Engineer: The target is a single-stranded DNA-binding protein from Gammaproteobacteria: MIVTTVIGNLGADCRTNNVSGTAVCNFAVAGKSGFGDREQTLWFDCALWGKQAESKLVDYLKKGQLVAVSGELGEREHEGKVYKTLRVEKIRLCGGQTEAKPVQQAKQQAASQQAPSSDFEDDMDIPF

The starting nanobody, numbered sequentially, is: QVQLVESGGGSVQPGGSLRLSCVVSGYTSSDYYLGWFRQVPGKGLEWVSGILSFNGETYYADSVKGRFTISQDNAKNTVYLQMNSLKPEDTAMYYCAALDLFFAGGGSYYYWGKGTQVTVSS

Computed backbone of the complex, before any changes:
Amino acid sequence: MIVTTVIGNLGADCRTNNVSGTAVCNFAVAGKSGFGDREQTLWFDCALWGKQAESKLVDYLKKGQLVAVSGELGEREHEGKVYKTLRVEKIRLCGGQTEAKPVQQAKQQAASQQAPSSDFEDDMDIPF
Amino acid sequence: QVQLVESGGGSVQPGGSLRLSCVVSGYTSSDYYLGWFRQVPGKGLEWVSGILSFNGETYYADSVKGRFTISQDNAKNTVYLQMNSLKPEDTAMYYCAALDLFFAGGGSYYYWGKGTQVTVSS
């Protein structure tokens, strides 16, 4: 048993399938390992199964989303290539993501890409 | 290579019970969604029940809830289907199947046994 935690970004939106009475969500996570000139990106093919894959969590699993995933590390061979696999047991959204379902998050946030306004402080005072 | 061998089929009267067994080999036991399918001649496959081997979560088709119980013994690499209160409509060829938890390249994979016949008749 090898348990691994990866903090990294999704490379694409998760792929959700219904499979014989339950669901699976597949996604790849790019984790950075090492420092400086030795920093490298490692890819982990993640599978999230069952009740968590049927939950609202999957609505937030979009390209670029930062997550912390923990689970059992493994390997799969396919067509002569070896892939690092992670059977997800725990997953957390990182970076303050709370709005997978805002009605118009793009319109509200578009004004804040350079938002130097003092009213910006008013928006930040609203509790989450 | 994953191999699945079913056993425990047979003939019973309505209201009777059977326990099917499926021995799984050639894999790590934690890496599959394991389950049972059935097929009546001339009809398509029907999913019956499934179990996530790594956490033990179980799933049932509505037609069998309360009558069938799926379980596993990881020490024996065996999945069981306890079938109680059997009805004539449960008559079918029952197949054990294993689905790889990881979809390398995004595909789904099922490994299949040869099946075991269950016949419920008076």
């Amino acid at each position: 048993m090898i348990v691994t935690t990866v903090i990294g970004n999704l490379g694409a939106d998760c792929r959700t399938n219904n499979v014989s009475g339950t669901a699976v969500c597949n996604f790849a996570v790019a984790g950075k390992s090492g420092f400086g000139d030795r920093e490298q990106t490692l890819w982990f093919d993640c599978a999230l199964w069952g009740k968590q894959a049927e939950s609202k969590l999957v609505d937030y699993l979009k390209k670029g989303q930062l997550v912390a995933v923990s689970g059992e590390l493994g390997e799969r061979e396919h067509e002569g290539k070896v892939y690092k696999t992670l059977r997800v047991e725990k997953i957390r959204l990182c970076g303050g993501q709370t709005e997978a379902k805002p009605v118009q998050q793009a319109k509200q946030q578009a004004a804040s890409q350079q938002a130097p306004s003092s009213d910006f402080e008013d928006d930040m005072d609203i509790p989450f | 290579q994953v191999q699945l061998v079913e056993s425990g089929g047979g003939s019973v009267q309505p209201g009777g019970s059977l326990r099917l067994s499926c021995v799984v080999s050639g894999y790590t036991s934690s890496d599959y969604y394991l389950g049972w399918f059935r097929q009546v001649p001339g009809k398509g496959l029907e999913w019956v029940s499934g179990i996530l081997s790594f956490n033990g979560e179980t799933y049932y088709a509505d037609s069998v809830k309360g009558r069938f119980t799926i379980s596993q013994d990881n020490a024996k690499n065996t999945v069981y289907l306890q079938m109680n209160s059997l009805k004539p409509e449960d008559t079918a060829m029952y197949y054990c199947a294993a689905l790889d938890l990881f979809f390398a390249g995004g595909g789904s994979y099922y490994y299949w046994g040869k099946g075991t016949q269950v016949t419920v008749s008076s």

Analyst: All structures and binding effects here are computed, not measured.

Engineer: What does L52W do in the binder's CDR2?

Analyst: Computed binding goes down sharply. Leu52 rests against the target's Trp49, whereas the tryptophan design cannot be placed reliably on the target. The indole is probably too bulky there, and the start remains the working design.

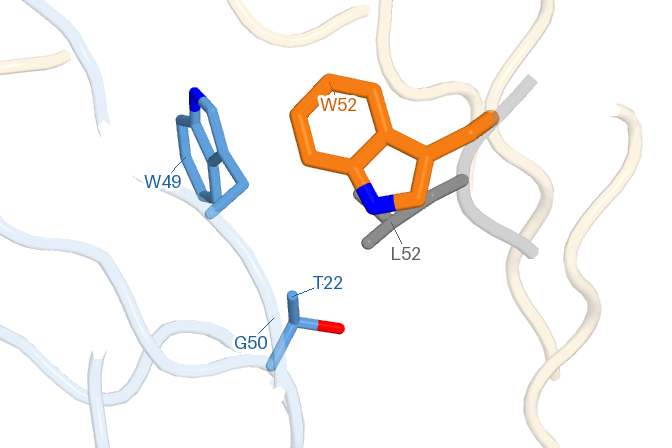
L52W beside target Thr22, Trp49 and Gly50, with the old side chain gray, the new one orange and target residues blue. In every panel, a dashed line is a polar contact in that particular model; the description keeps to bonds found in a majority of the models.

Engineer: And F102L, in CDR3?

Analyst: It is predicted to bind better and becomes the working design. Phe102 lay against the target's Ala47, Thr85, Leu86 and Arg87. Leu102 gives that up but hydrogen-bonds to Thr85 through its backbone, so a smaller side chain may let the loop settle differently. Binder Tyr33 and Leu99 also lose some packing, so the contacts only partly explain the gain.

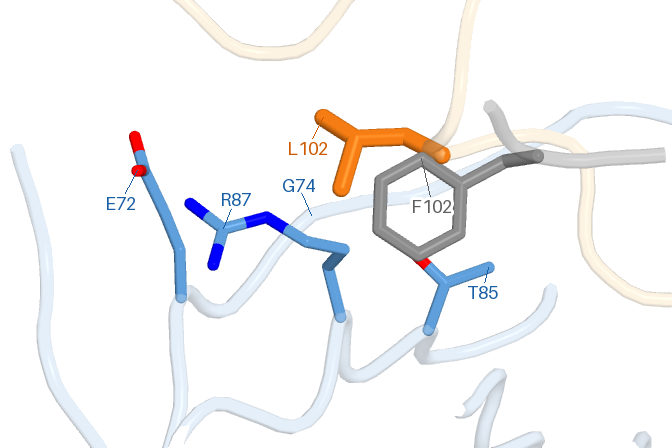
F102L near target Glu72, Gly74, Thr85 and Arg87, with the old binder overlaid on the new pose.

Engineer: What about G105D, further along that loop?

Analyst: Predicted affinity is essentially unchanged. Gly105 grazes the target's Arg15 and Asn26, and aspartate grazes only Asn26, finding no charged partner. Binder Ala104 gains a backbone hydrogen bond to Asn26, but the working design keeps its glycine.

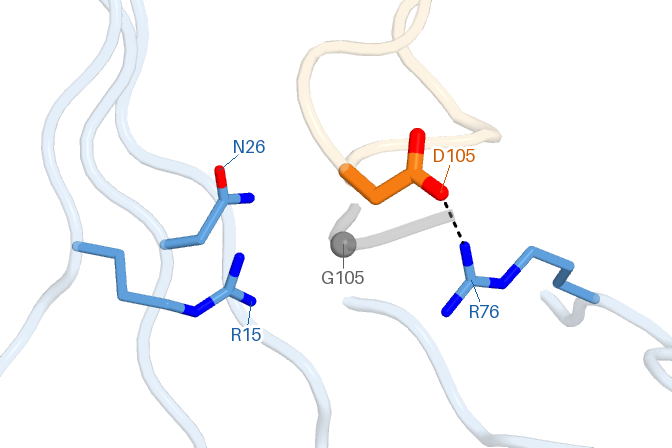
G105D with target Arg15, Asn26 and Arg76.

Engineer: How does E57K/Y59M/L101P fare, across CDR2 and CDR3?

Analyst: The predicted effect is strongly negative, so it is dropped. Glu57 touched the target's Lys51 and hydrogen-bonded to its backbone; Lys57 loses both contacts, perhaps through charge repulsion. Met59 still covers target Gly21 and Thr22 but lacks tyrosine's hydrogen bonds to Thr22 and Lys51. Pro101 trades leucine's contacts with target Trp49 and Arg87 for a backbone bond to Asn26. The pose shifts, and no single mutation can be blamed.

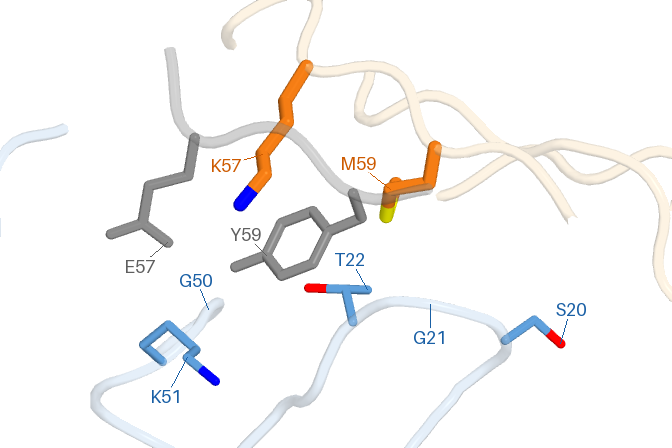
Y59M and E57K with target Ser20, Gly21, Thr22, Gly50 and Lys51.

Engineer: Take Y33T/L52H/E57W, in CDR1 and CDR2.

Analyst: Predicted affinity falls steeply, with no dependable pose, and the working design stands. Tyr33 lay against the target's Ser20 and Thr22 and hydrogen-bonded to the Ser20 backbone, a reach threonine probably lacks. The other mutations replace the residues touching target Trp49 and Lys51, so several supports change together.

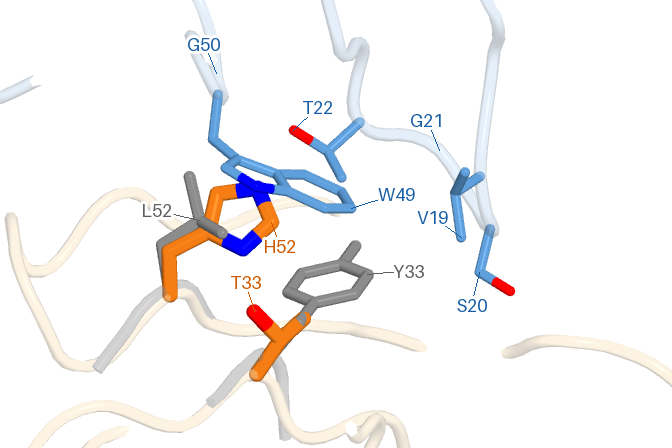
L52H and Y33T overlaid on the earlier pose, near target Ser20, Thr22 and Trp49.

Engineer: What comes of L102Y/Y110H in CDR3?

Analyst: Computed binding stays about level, and neither is kept. Tyr102 exchanges the backbone bond to target Thr85 for contact with Gly74 and Arg87, while His110 loses tyrosine's hydrogen bond to target Ser20. Binder Phe54 and Gly105 pick up contacts, so gains and losses may cancel.

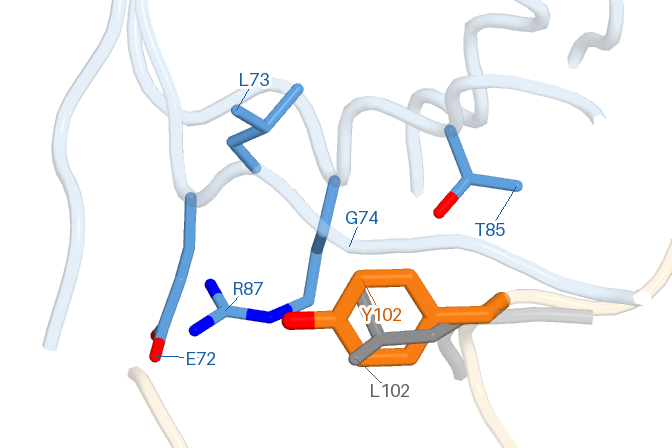
L102Y with target Glu72, Gly74, Thr85 and Arg87.

Engineer: And D31W/N55A/L102F, one mutation in each CDR?

Analyst: That design is predicted to bind much worse and is set aside. Its placement is uncertain, so only the old contacts are informative. Asp31 formed a salt bridge with the target's Arg87, which tryptophan cannot do. Asn55 had no lasting contact, and Phe102 undoes the earlier improvement.

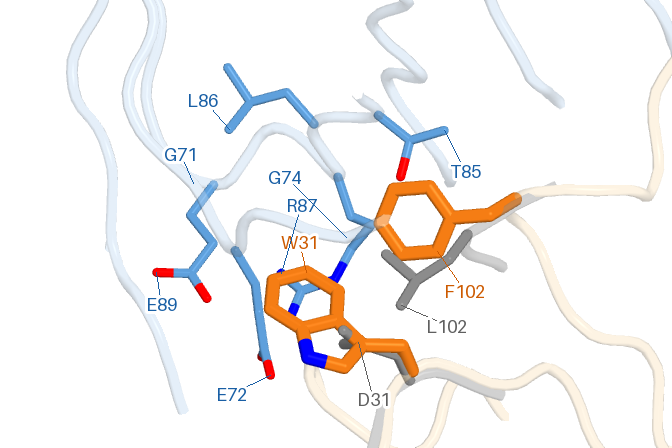
L102F and D31W overlaid on the earlier pose, near target Glu72, Thr85 and Arg87.

Engineer: Suppose it is D31W/L102F/Y109R instead?

Analyst: Again computed binding drops heavily, no trustworthy pose emerges, and nothing carries forward. Binder Tyr109 had no stable hold on the target. Since the starting design docks with Phe102, suspicion falls on the other shared mutation, D31W, though it is never tested alone.

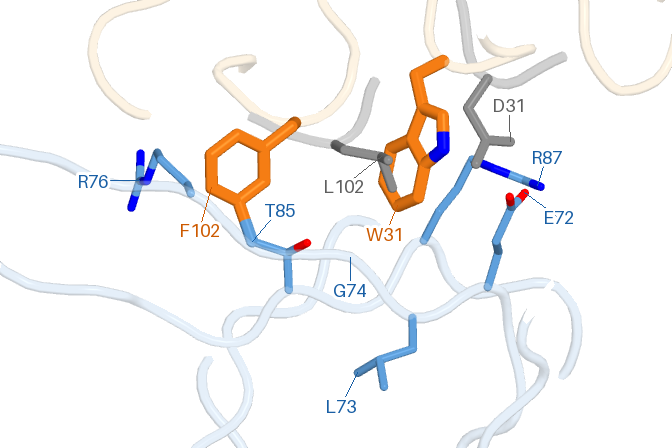
L102F and D31W with target Glu72, Arg76, Thr85 and Arg87.

Engineer: What does L52F do on its own?

Analyst: Predicted affinity falls a long way, so leucine stays. Phenylalanine keeps the contact with target Trp49 and adds Thr22 and Gly50. However, binder Phe54 loses Trp49 and Tyr59 loses its hydrogen bond to Thr22. The ring seems to gain contacts by crowding its neighbours.

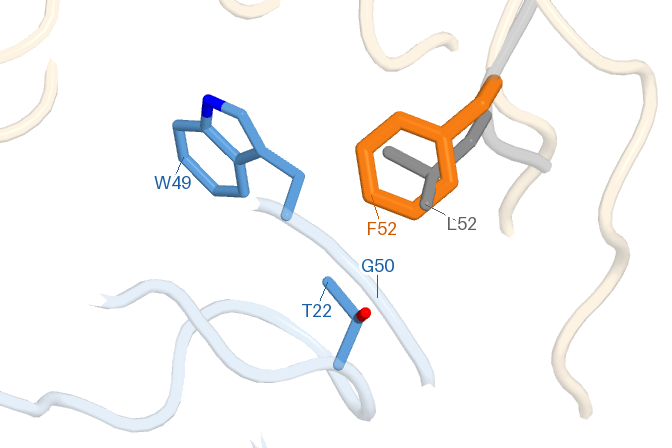
L52F with target Thr22, Trp49 and Gly50.

Engineer: How about F54V/Y59F/L101I?

Analyst: The predicted effect is severely negative, leaving no credible pose, and all three are discarded. Phe54 and Leu101 both leaned on the target's Trp49 and Arg87, and beta-branched replacements may fit that surface poorly. Phe59 lacks the hydroxyl available for bonding to target Thr22 and Lys51. Their separate costs are unknown.

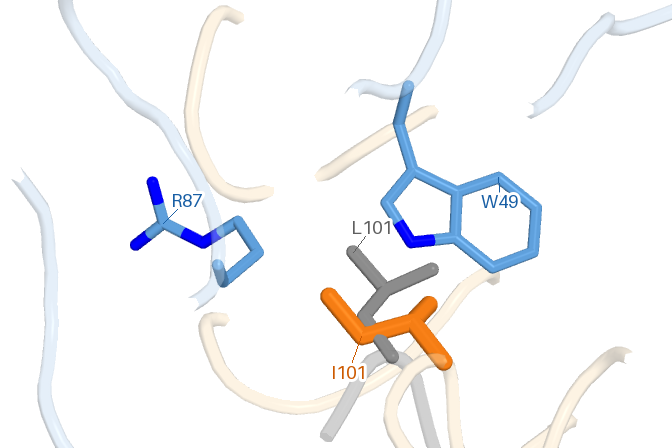
L101I overlaid on the earlier pose, beside target Trp49 and Arg87.

Engineer: And L99F, near the base of CDR3?

Analyst: Computed binding goes down substantially, and Leu99 is retained. Leucine touches the target's Trp49; phenylalanine touches both Trp49 and Val19. The contacts do not explain the loss, although a rigid ring might strain the loop.

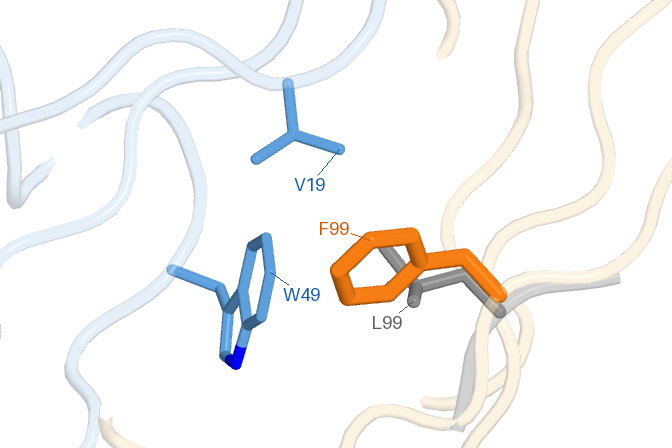
L99F with target Val19 and Trp49.

Engineer: What happens with D31E/L102H/G106Y?

Analyst: Predicted affinity rises, making this the working design. Glu31 keeps the salt bridge to target Arg87 and now lies against Glu72, though that like charge remains close. Where leucine offered a backbone bond, His102 hydrogen-bonds to target Thr85 and nestles against Glu72, Thr85 and Arg87. A polar ring plausibly suits this charged patch. Tyr106 just brushes target His78, where glycine had no lasting contact, and binder Phe54 loses Trp49. The credit belongs to the set.

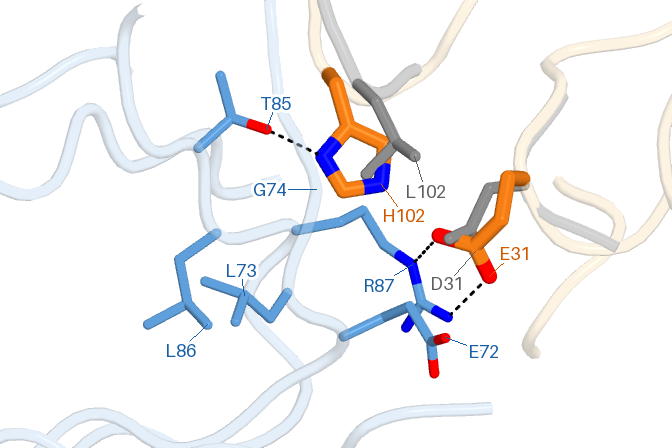
L102H and D31E with target Glu72, Thr85 and Arg87.

Engineer: What about S29I/F103L, in CDR1 and CDR3?

Analyst: The predicted effect is positive, and both join the working design. Neither serine nor isoleucine at 29 holds the target. Phe103 touched target Trp49 and made a backbone bond to Asn26; Leu103 sits against Arg76 instead. Binder Ala104 takes over the Asn26 bond and Tyr106 meets target Asp45 and Arg76, while Leu99 leaves Trp49. This suggests a better-seated CDR3, though the mutations are not separated.

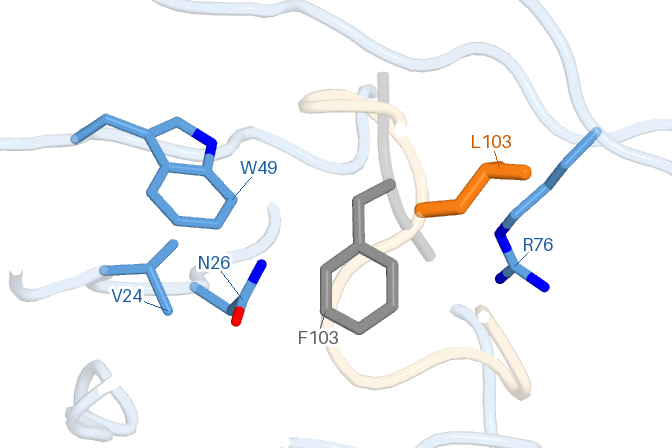
F103L with target Val24, Asn26, Trp49 and Arg76.

Engineer: How does F54Q in CDR2 compare?

Analyst: It is predicted to bind far worse, so phenylalanine stays. Phe54 now spans the target's Arg87 and Glu89. Glutamine replaces that with a hydrogen bond to Arg87, and binder Glu31 loses its salt bridge to the same arginine. A flat ring may help position Arg87 in a way an amide cannot.

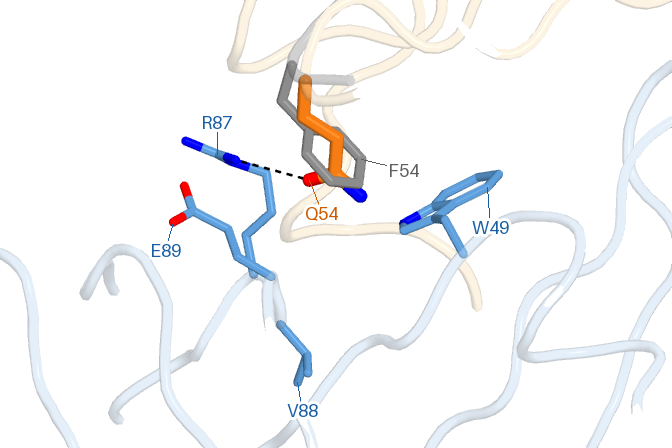
F54Q with target Trp49, Arg87, Val88 and Glu89.

Engineer: And F54S/L101Y?

Analyst: Computed binding goes down markedly, and the working design is unchanged. Ser54 hardly reaches target Arg87, while Tyr101 preserves leucine's contacts with Trp49 and Arg87, including the backbone bond. Binder Tyr33 and Leu99 regain Trp49, but Glu31 and His102 no longer rest against target Glu72. Losing the ring at 54 is a likely cause, given F54Q, though Tyr101 may contribute.

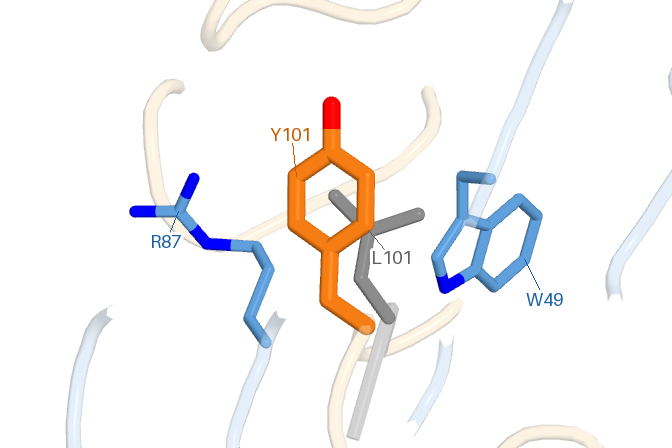
L101Y with target Trp49 and Arg87.

Engineer: What does L52Y give?

Analyst: Predicted affinity falls sharply, and it is not adopted. Beyond leucine's contact with target Trp49, tyrosine touches Thr22 and Gly50 and hydrogen-bonds to both, the latter at its backbone. Yet binder Tyr59 loses its bond to Thr22, as with L52F. Crowding would account for all three aromatics tried alone here.

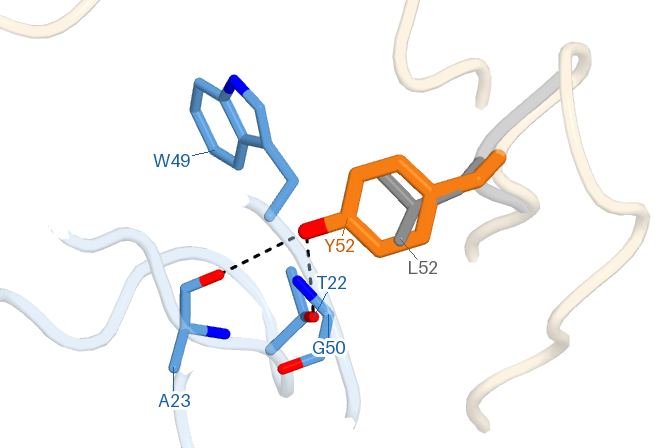
L52Y with target Thr22, Ala23, Trp49 and Gly50.

Engineer: Which design comes out best overall?

Analyst: The one carrying S29I/D31E/F102H/F103L/G106Y relative to the start. It is predicted to bind far better, with a confidently modelled interface: QVQLVESGGGSVQPGGSLRLSCVVSGYTISEYYLGWFRQVPGKGLEWVSGILSFNGETYYADSVKGRFTISQDNAKNTVYLQMNSLKPEDTAMYYCAALDLHLAGYGSYYYWGKGTQVTVSS

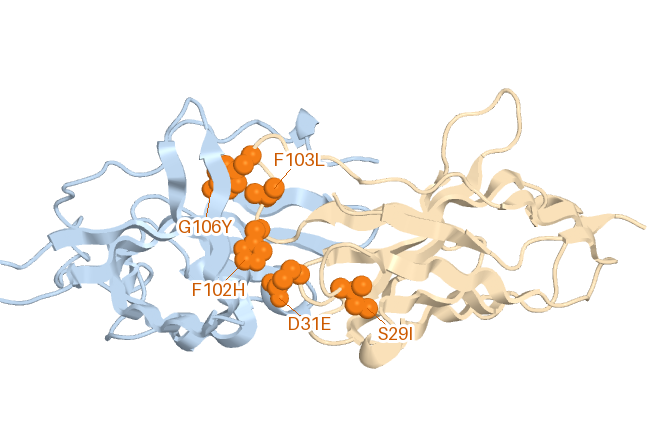
The whole final complex, with the target pale blue, the binder pale orange and side chains that differ from the start as orange spheres.

Engineer: So what does this target want from a binder?

Analyst: Around the target's Trp49, the predictions favor leucines at binder positions 52 and 101, with Leu99 retained nearby. Target Ser20 to Thr22 is held by binder Tyr33, framework Trp47 and Tyr59, with the tyrosines supplying both rings and hydrogen bonds, while Glu57 meets target Lys51.

Around target Arg87, they favor an acid at 31, phenylalanine at 54 and histidine at 102, which also bonds to Thr85. Binder Leu103 and Tyr106 cover target Arg76, and the backbones of Ala104 and Gly105 bond to target Asn26 and Glu121. Several of these preferences rest on combined mutations or modelled contacts alone.

The predictions argue against aromatics at 52, phenylalanine at 99, polar replacements for Phe54 and, less certainly, tryptophan at 31. Extra contacts are a poor bargain here when they cost a neighbour its hydrogen bond or salt bridge.